The target is the beta sliding clamp from Gammaproteobacteria.

Target sequence: MMKFSISREALLRPLTLVAGVVERRQTLPVLSNVLIQVEGDQVSLTGTDLEVELIGRTVASQVDQAGAATVPARKLMDICKSLPDQSDIQLAVEEGRAVLRSGRSRFTLSTLPVAEFPNIEDADGS

Starting binder sequence: QSDFILLGIIGRTIYFRIGDIDYTFRFAPNPNRKVKIVRLAVDDKRRLTIILFYRPSGYVSLIIIRFGDRGRTLVFDIPRTDKDQQ

Co-folded model of the target and the binder:
């Protein structure tokens, strides 16, 4: 399952922009989540409201396992904001949950299946 | 110190960079109308303003993406009008 480390700022900067797309009164639960994808050392964050999508691409400090997950955008952003500046963040995905660790802090986030995250290029979700 | 750089516009997709982070902003296809980006502007509050023109309806929408001040983003709803020309 996906597992990587990243600085607070490298995650929070793109997350803040991407989360803005999902803050517009979403009615589908997965649309309140951000899609996180890790490939190589690149971390991609995607938010959508079915009419638009915004993808931000940043760099992990360490990748233990590539993969993807969706996590609540607002909760992730609030957690990151609560951490000290320059903190290192580890995010690890297990069945049905994501665990965020930083220093002595540990947070648990729900996940929704990546397959439920829409691809707006298909429009119909084939 | 986060500079905005427009990297390109291809169809319904806008590629841009803020600082060292690359972004792709994309509109879903709409079989009843095509989106044309009419204006991009960065204002003194570091907001990216995107003005859209919908063909054939002629409707105009405003999307604002805020960056720079801790990377916050404001996205206004695209006006939800029917497809009719007035």
């Amino acid at each position: 399952m996906m597992k990587f480390s990243i600085s607070r700022e490298a995650l929070l900067r793109p997350l803040t922009l991407v989360a803005g797309v999902v803050e517009r009164r979403q009615t589908l639960p997965v649309l309140s989540n951000v899609l996180i994808q890790v490939e190589g050392d690149q971390v991609s964050l995607t938010g959508t409201d079915l009419e638009v999508e915004l993808i931000g691409r940043t760099v992990a400090s360490q990748v233990d396992q590539a993969g993807a997950a969706t996590v609540p955008a607002r909760k992730l952003m609030d957690i990151c904001k609560s951490l000290p500046d320059q903190s290192d963040i580890q995010l690890a995905v297990e069945e049905g949950r994501a665990v965020l660790r930083s220093g002595r802090s540990r947070f648990t986030l729900s996940t929704l299946p990546v397959a439920e995250f829409p691809n707006i290029e298909d429009a119909d979700g084939s | 110190q986060s500079d905005f750089i427009l990297l390109g516009i291809i169809g319904r997709t806008i590629y841009f960079r803020i600082g060292d982070i690359d972004y792709t902003f994309r509109f879903a296809p709409n079989p009843n109308r095509k989106v044309k980006i009419v204006r991009l502007a960065v204002d003194d509050k570091r907001r990216l303003t995107i003005i859209l023109f919908y063909r054939p309806s002629g409707y105009v929408s405003l999307i604002i993406i805020r960056f720079g001040d801790r990377g916050r983003t404001l996205v206004f709803d695209i006006p939800r009008t029917d497809k009719d020309q007035q």

Every structure and outcome described here is predicted by computation, and none has been measured.

## Design 1: Asp22 and Phe76

What happens when binder Asp22 goes to Glu and Phe76 to Trp?

Prediction: Affinity is essentially unchanged, so the starting design remains the running best. Position 22, on the binder's third strand, hydrogen bonds to target Arg57 backbone to backbone, which Glu does just as Asp did. Neither aromatic ring at position 76, on strand 7, has a lasting target contact.

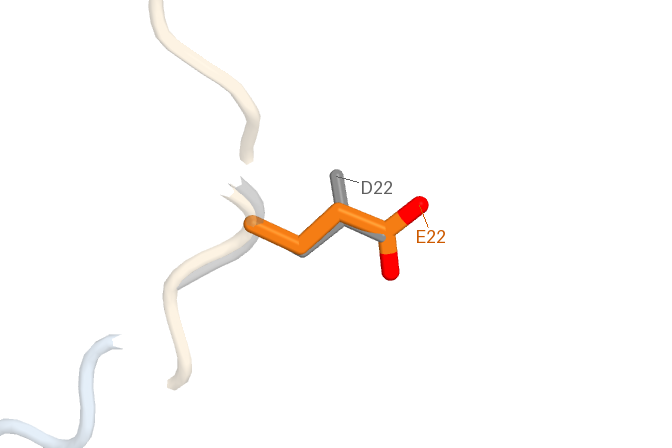
Asp22 to Glu, with the old side chain gray and the new one orange; target residues, blue in the close-ups, are too distant to appear here. Here and below, any dashes link polar atoms that lie close in one sampled model; some don't hold up in repeat predictions, and the text doesn't count them.

## Design 2: Ile21, Thr24 and Ile78

How does the binder fare with Ile21 to Gln, Thr24 to Val and Ile78 to Tyr?

Prediction: It scores about level, and the mutations are dropped. On strand 3, Ile21 rests against the target's helical Arg13 and Pro14, while Gln keeps Pro14 and hydrogen bonds to Ala10, Arg13 and Thr58. Val24 lacks the hydroxyl that bonded to target Arg57, and binder Asp20 loses its salt bridge to Arg13, so gains and losses may cancel. Position 78 stays out of contact.

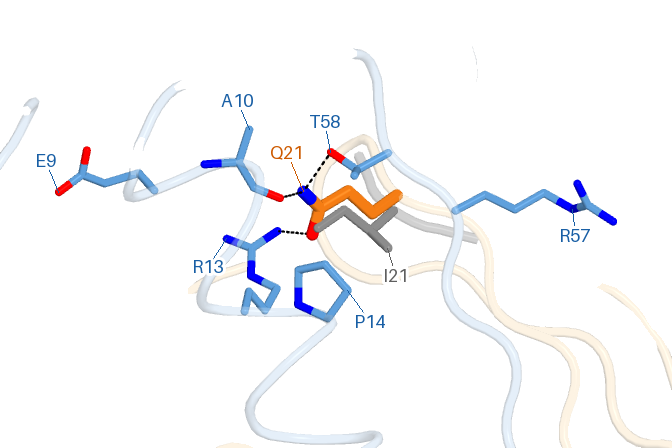
Ile21 to Gln, with target Ala10, Arg13, Pro14 and Thr58.

## Design 3: Arg26, Arg70 and Phe76

What comes of Arg26 to Lys, Arg70 to Met and Phe76 to Trp?

Prediction: There is no clear gain or loss, and nothing is kept. Arg26, on strand 3, forms salt bridges with target Glu53 and Glu121. Lys retains the second, along with the backbone bond to Glu53. In a loop, Arg70 only grazes target Thr16, whereas Met lies against target Met77 and Lys81. Trp76 again finds no partner.

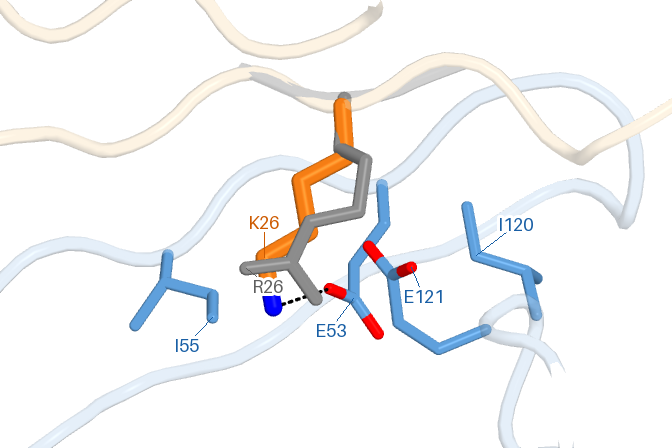
Arg26 to Lys, with target Glu53, Ile55, Ile120 and Glu121.

## Design 4: Phe25 and Ile51

What is the effect of Phe25 to Leu with Ile51 to Thr?

Prediction: The binder is predicted to bind more tightly, and this becomes the running best. Leu25 covers the same hydrophobic pair on the target's strand as Phe did, Val52 and Leu54, while position 51 on strand 5 has no stable contact either way. Binder Arg33 gains a salt bridge to target Glu51. The smaller Leu may let the strands settle together, but the two mutations cannot be credited separately.

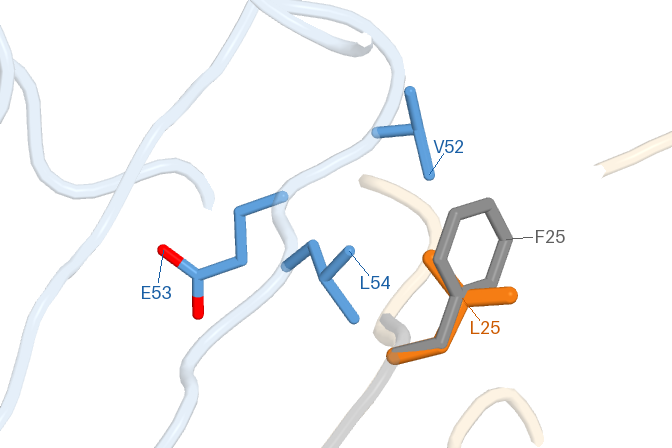
Phe25 to Leu, with target Val52, Glu53 and Leu54.

## Design 5: Thr24, Pro29 and Arg72

Where do Thr24 to Val, Pro29 to Leu and Arg72 to His take the design?

Prediction: Affinity decreases, so the running best stands. Val24 again gives up the hydrogen bond to target Arg57, and loop position 29 moves from target Glu121 to Asp124. His72, on strand 7, removes a positive charge near target Arg13, but binder Arg12 and Arg33 lose their salt bridges and Leu25 leaves target Val52. Since Val24 was tolerated in design 2, losing the loop's rigid proline is a plausible, unproven cause.

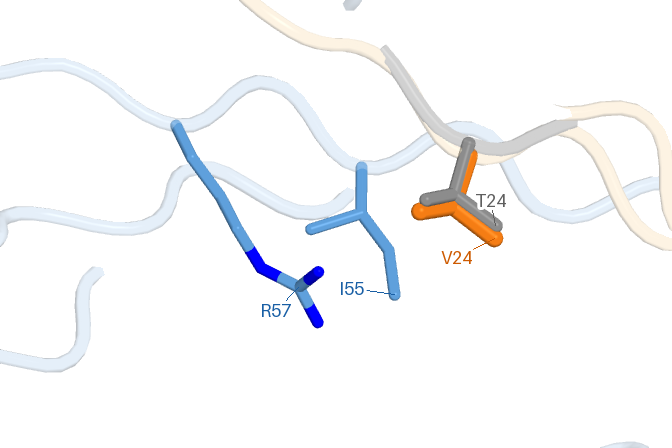
Thr24 to Val, with target Ile55 and Arg57.

## Design 6: Tyr23

What does Tyr23 to Gln do by itself?

Prediction: It brings a large predicted loss and is discarded. From strand 3, the Tyr ring nestles between Pro14 and Leu17 on the target's helix and Leu54 and Gly56 on its sheet. Gln merely brushes them, and binder Arg33 loses its salt bridge too. This greasy pocket probably needs more nonpolar surface than a flexible amide offers.

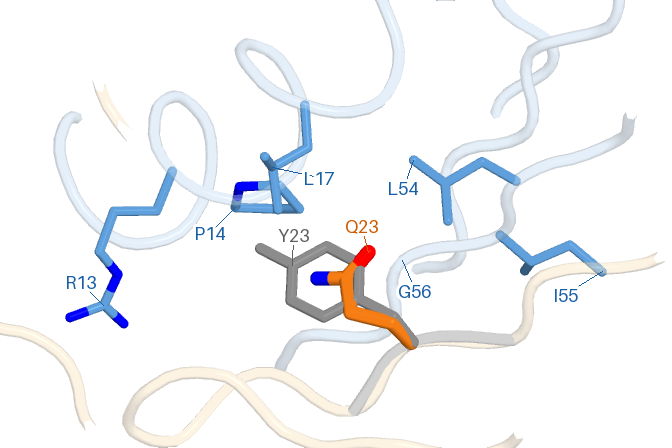
Tyr23 to Gln, with target Pro14, Leu17, Leu54 and Gly56.

## Design 7: Gly19 and Tyr23

What about Gly19 to Gln together with Tyr23 to Trp?

Prediction: This design is inferior by the score and is set aside. Trp23 keeps the pocket contacts and adds target Val18 and Ile55, but binder Phe16 comes off target Leu54 and the Arg33 salt bridge goes. Loop position 19 only skims target Arg13 in either form. The larger ring may crowd the pocket, or the loop may need glycine's flexibility.

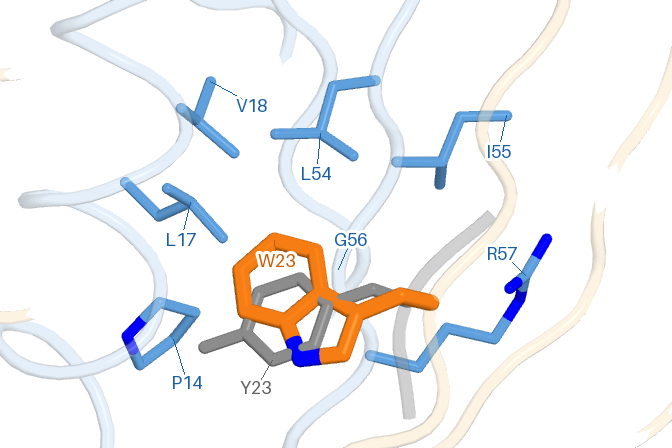
Tyr23 to Trp, with target Pro14, Leu17, Val18, Leu54 and Ile55.

## Design 8: Ala41

How does Ala41 to Pro alone play out?

Prediction: Affinity increases sharply, making this the running best. Ala41, on strand 4, has no lasting contact, whereas Pro meets Thr16 on the target's helix. Binder Lys36 gains a salt bridge to target Asp49, and both it and Arg33 now lie against target Glu51, while Thr24, Phe27 and Ala28 shed some packing. Proline restricts the backbone, so these scattered changes suggest that it reshapes how strand 4 meets the target.

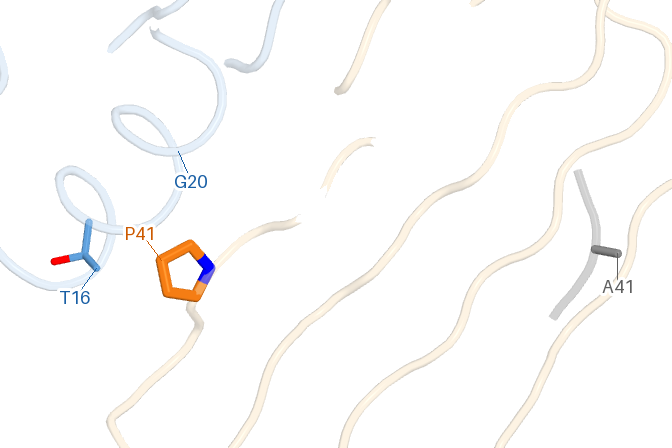
Ala41 to Pro, with the old binder laid onto the new pose, near target Thr16 and Gly20.

## Design 9: Leu25 and Arg33

What follows from Leu25 to Ile and Arg33 to Tyr?

Prediction: The binder is expected to bind more weakly, and neither mutation is kept. Ile25 still covers target Val52 and Leu54. In the loop, Tyr33 replaces Arg's salt bridge to target Glu51 with a hydrogen bond, and binder Lys36 stops packing against that residue. Removing a positive charge beside an acidic loop is the likelier cause.

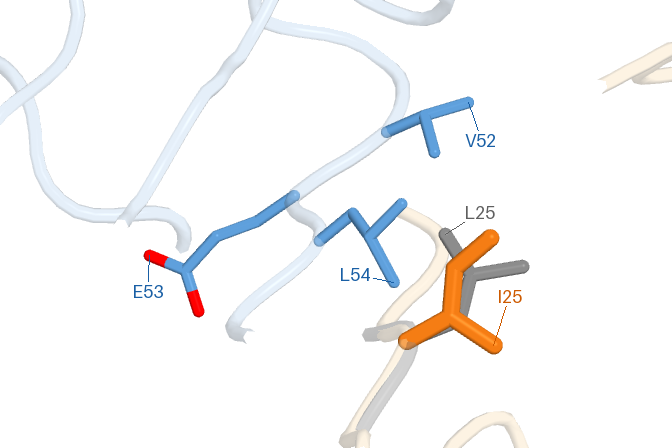
Leu25 to Ile, with target Val52, Glu53 and Leu54.

## Design 10: Asp44

Does Asp44 to Glu make a difference?

Prediction: The two designs are roughly tied, so Asp stays. This binder loop position has no persistent target contact with either residue, and the mutation preserves its charge.

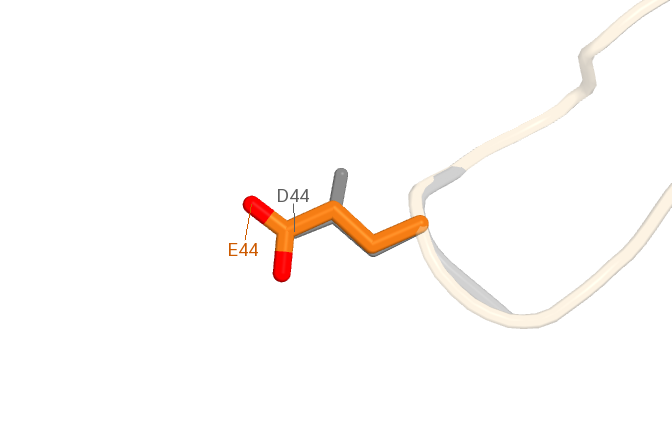
Asp44 to Glu, with no target residue near enough to draw.

## Design 11: Tyr23 and Phe27

What happens with Tyr23 to Leu and Phe27 to Trp?

Prediction: Affinity holds steady, and the running best is retained. Leu23 loses target Pro14 but still packs against Leu17, Leu54 and Gly56, suggesting that the pocket needs hydrophobic filling more than a ring. Further along strand 3, either residue at 27 makes only glancing contact. Binder Pro41 leaves target Thr16 at no evident cost.

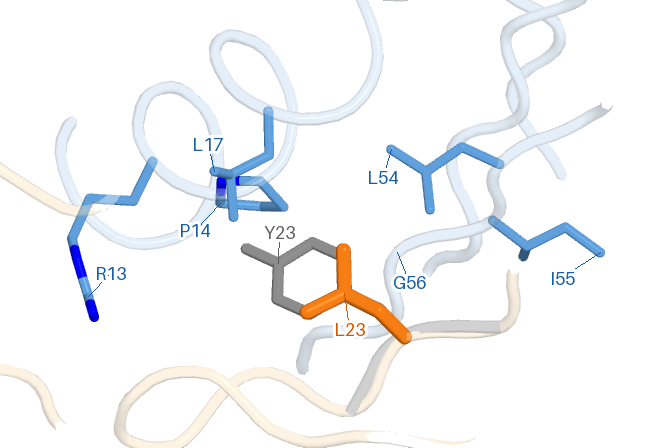
Tyr23 to Leu, with target Pro14, Leu17, Leu54 and Gly56.

## Design 12: Lys83

How does the design respond to Lys83 to Val?

Prediction: The score hardly moves, and Lys stays. Near the binder's end, Lys83 only brushes target Asp124 and Ser126, so little seems to be lost when Val falls out of contact.

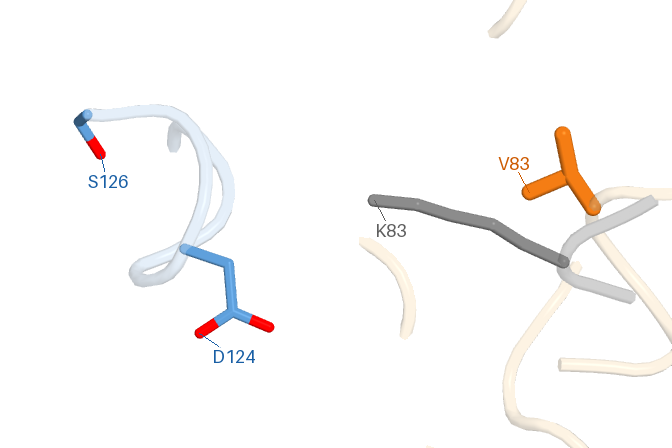
Lys83 to Val, with target Asp124 and Ser126.

## Design 13: Val38, Lys45 and Gly68

What do Val38 to Leu, Lys45 to Leu and Gly68 to Glu do together?

Prediction: They give a predicted gain and all enter the running best. On strand 4, Leu38 sits against target Val52, as Val did. Positions 45, in a loop, and 68, on strand 6, have no regular target contact, while binder Leu40 leaves target Leu54 and Pro41 leaves Thr16. The contacts do not explain this improvement.

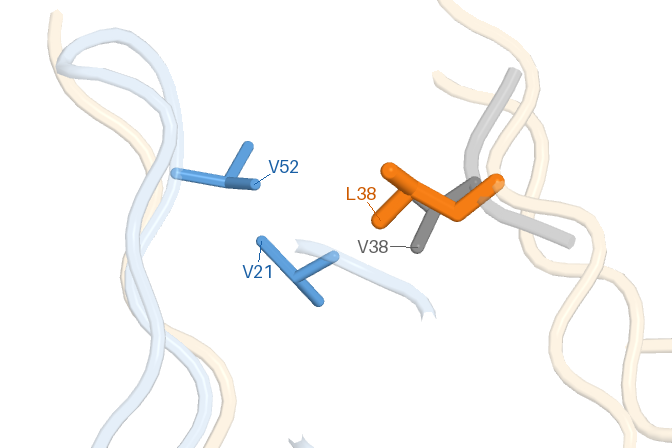
Val38 to Leu, with target Val21 and Val52.

## Design 14: Leu25, Arg26 and Pro29

What is the result of Leu25 to Asn, Arg26 to Ile and Pro29 to Leu?

Prediction: A large predicted loss rules this design out. It has no reliably modelled binding arrangement, so its contacts are unknown. Asn would put a polar group against target Val52 and Leu54, Ile cannot form Arg's salt bridge to target Glu53, and Leu loosens the loop beside target Asp124. Any of these could contribute.

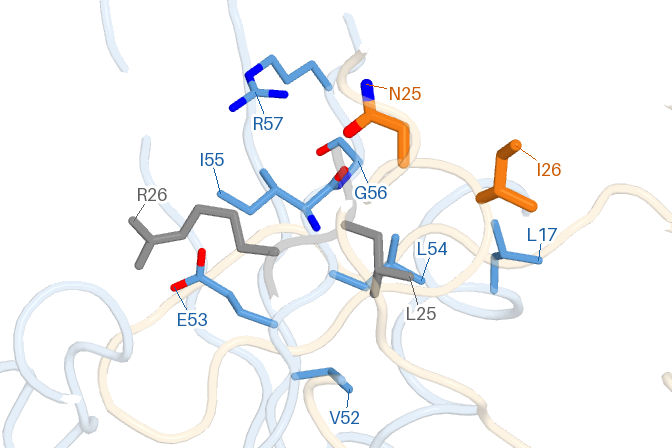
Arg26 to Ile and Leu25 to Asn, laid onto the earlier design's pose, with target Val52, Glu53 and Leu54.

## Design 15: Asp22 and Leu52

How do Asp22 to Lys and Leu52 to Pro compare with the running best?

Prediction: They come out about even and are not adopted. Despite the reversed charge, Lys22 keeps the backbone bond to target Arg57. Binder Leu52, on strand 5, has only a faint contact with target Val52 for Pro to lose.

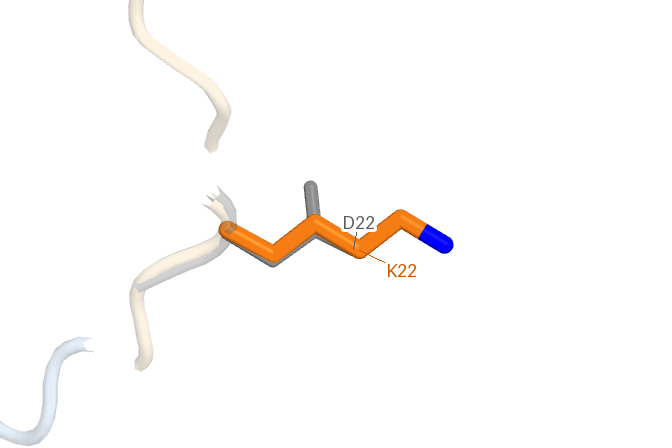
Asp22 to Lys, with no target residue close enough to show.

## Design 16: Ala28 and Leu38

What changes with Ala28 to Val and Leu38 to Val?

Prediction: Affinity stays much the same, as does the running best. Loop residue Val28 trades Ala's backbone bond to target Glu51 for packing against it, and still touches Ile120. Val38 keeps target Val52, which hints that Leu38 alone did not drive the gain in design 13.

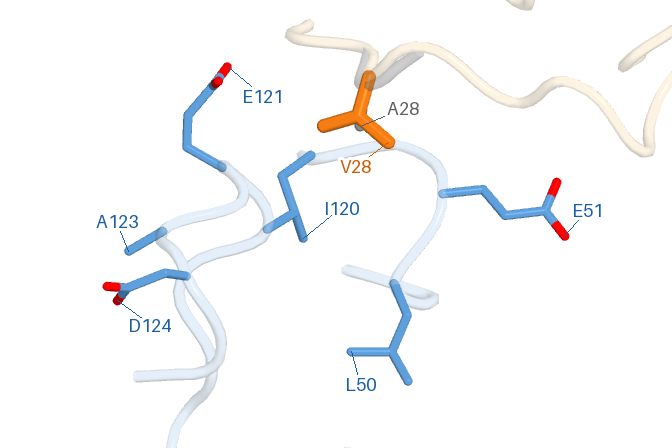
Ala28 to Val, with target Glu51, Ile120 and Glu121.

## Design 17: Arg26 and Phe27

What do Arg26 to His and Phe27 to Ala bring?

Prediction: Neither a gain nor a loss emerges, and both are dropped. His26 gives up the salt bridge to target Glu53 but keeps the backbone bond and the Ile120 contact, so the charge appears dispensable. Ala27, like Phe, only skirts target Glu51 and Val52.

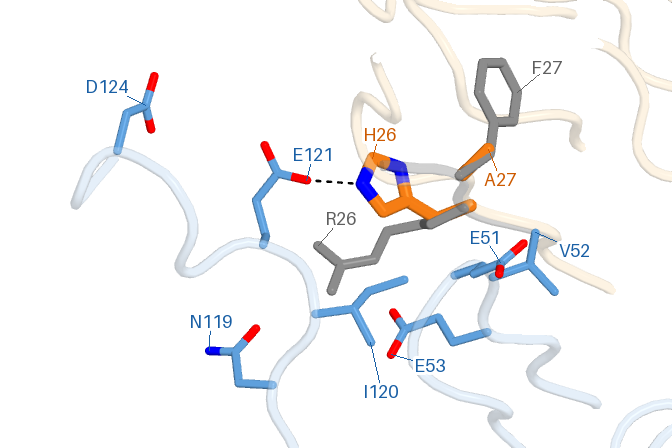
Arg26 to His and Phe27 to Ala, with target Glu51, Val52, Glu53 and Ile120.

## Design 18: Leu25

What does Leu25 to Ile do on its own?

Prediction: The design is on a par with the running best, and Leu stays. Ile25 holds target Leu54, though it and binder Lys36 lose Val52. This tolerance points toward Arg33 to Tyr as the cause of the loss in design 9, although the surrounding sequence has since changed.

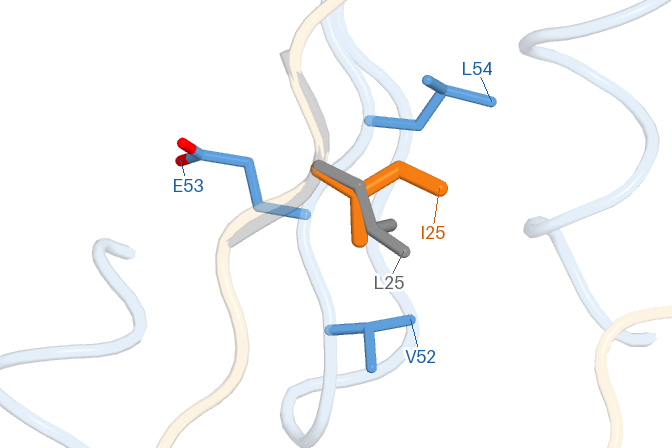
Leu25 to Ile, with target Val52, Glu53 and Leu54.

## Design 19: Asp20 and Asp22

How does the binder take Asp20 to Arg and Asp22 to Leu?

Prediction: Affinity shows no real shift, so neither is carried forward. Loop residue Arg20 loses Asp's salt bridge to target Arg13, and binder Ile21 moves from Arg13 to Gly56. Leu22 keeps the backbone bond to target Arg57. Neither acidic side chain seems essential.

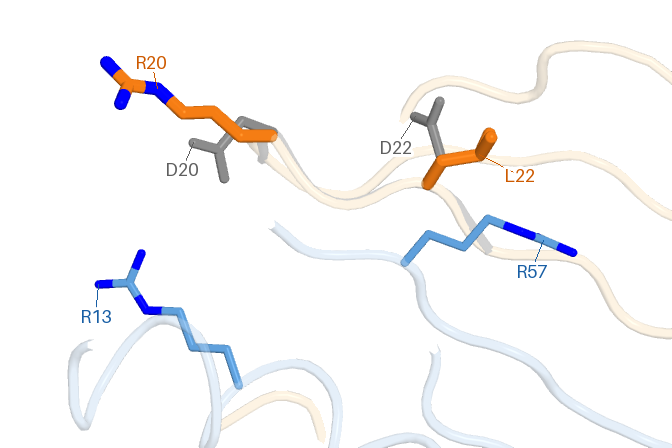
Asp22 to Leu and Asp20 to Arg, with target Arg13 and Arg57.

## What this target wants

The overall best is design 13, which is far superior to the start by the score and has a confidently predicted interface. It carries Phe25 to Leu, Val38 to Leu, Ala41 to Pro, Lys45 to Leu, Ile51 to Thr and Gly68 to Glu.

Final binder sequence: QSDFILLGIIGRTIYFRIGDIDYTLRFAPNPNRKVKILRLPVDDLRRLTITLFYRPSGYVSLIIIRFEDRGRTLVFDIPRTDKDQQ

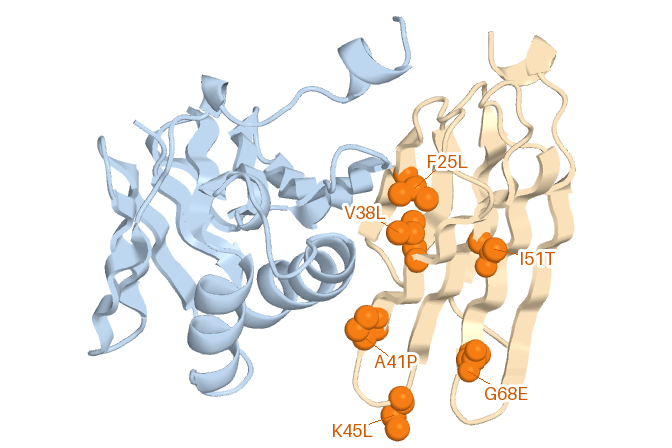
The final complex, with the target pale blue, the binder pale orange and side chains that differ from the start as orange spheres.

The predictions favor a binder that pairs with the target's sheet, using the backbone of positions 22, 24, 26 and 28 to bond to target Arg57, Ile55, Glu53 and Glu51. The side chains at 22, 26 and 27 can vary widely. Those at 23 and 25 should be hydrophobic: Tyr or Leu at 23 for the pocket around target Leu17 and Leu54, and Leu or Ile at 25 beside Val52 and Leu54. Binder Phe16, Ile18, Leu40, Val42 and Leu48 add further nonpolar cover over target Leu17.

The predictions also favor Pro41, the only mutation shown to help by itself, and positive charges at binder 33 and 36 facing target Glu51 and Asp49. The clearest thing to avoid is a polar residue such as Gln at 23. Trp23, Asn25, Ile26, Leu29 and Tyr33 also deserve caution, though each appears only in combinations with a predicted loss.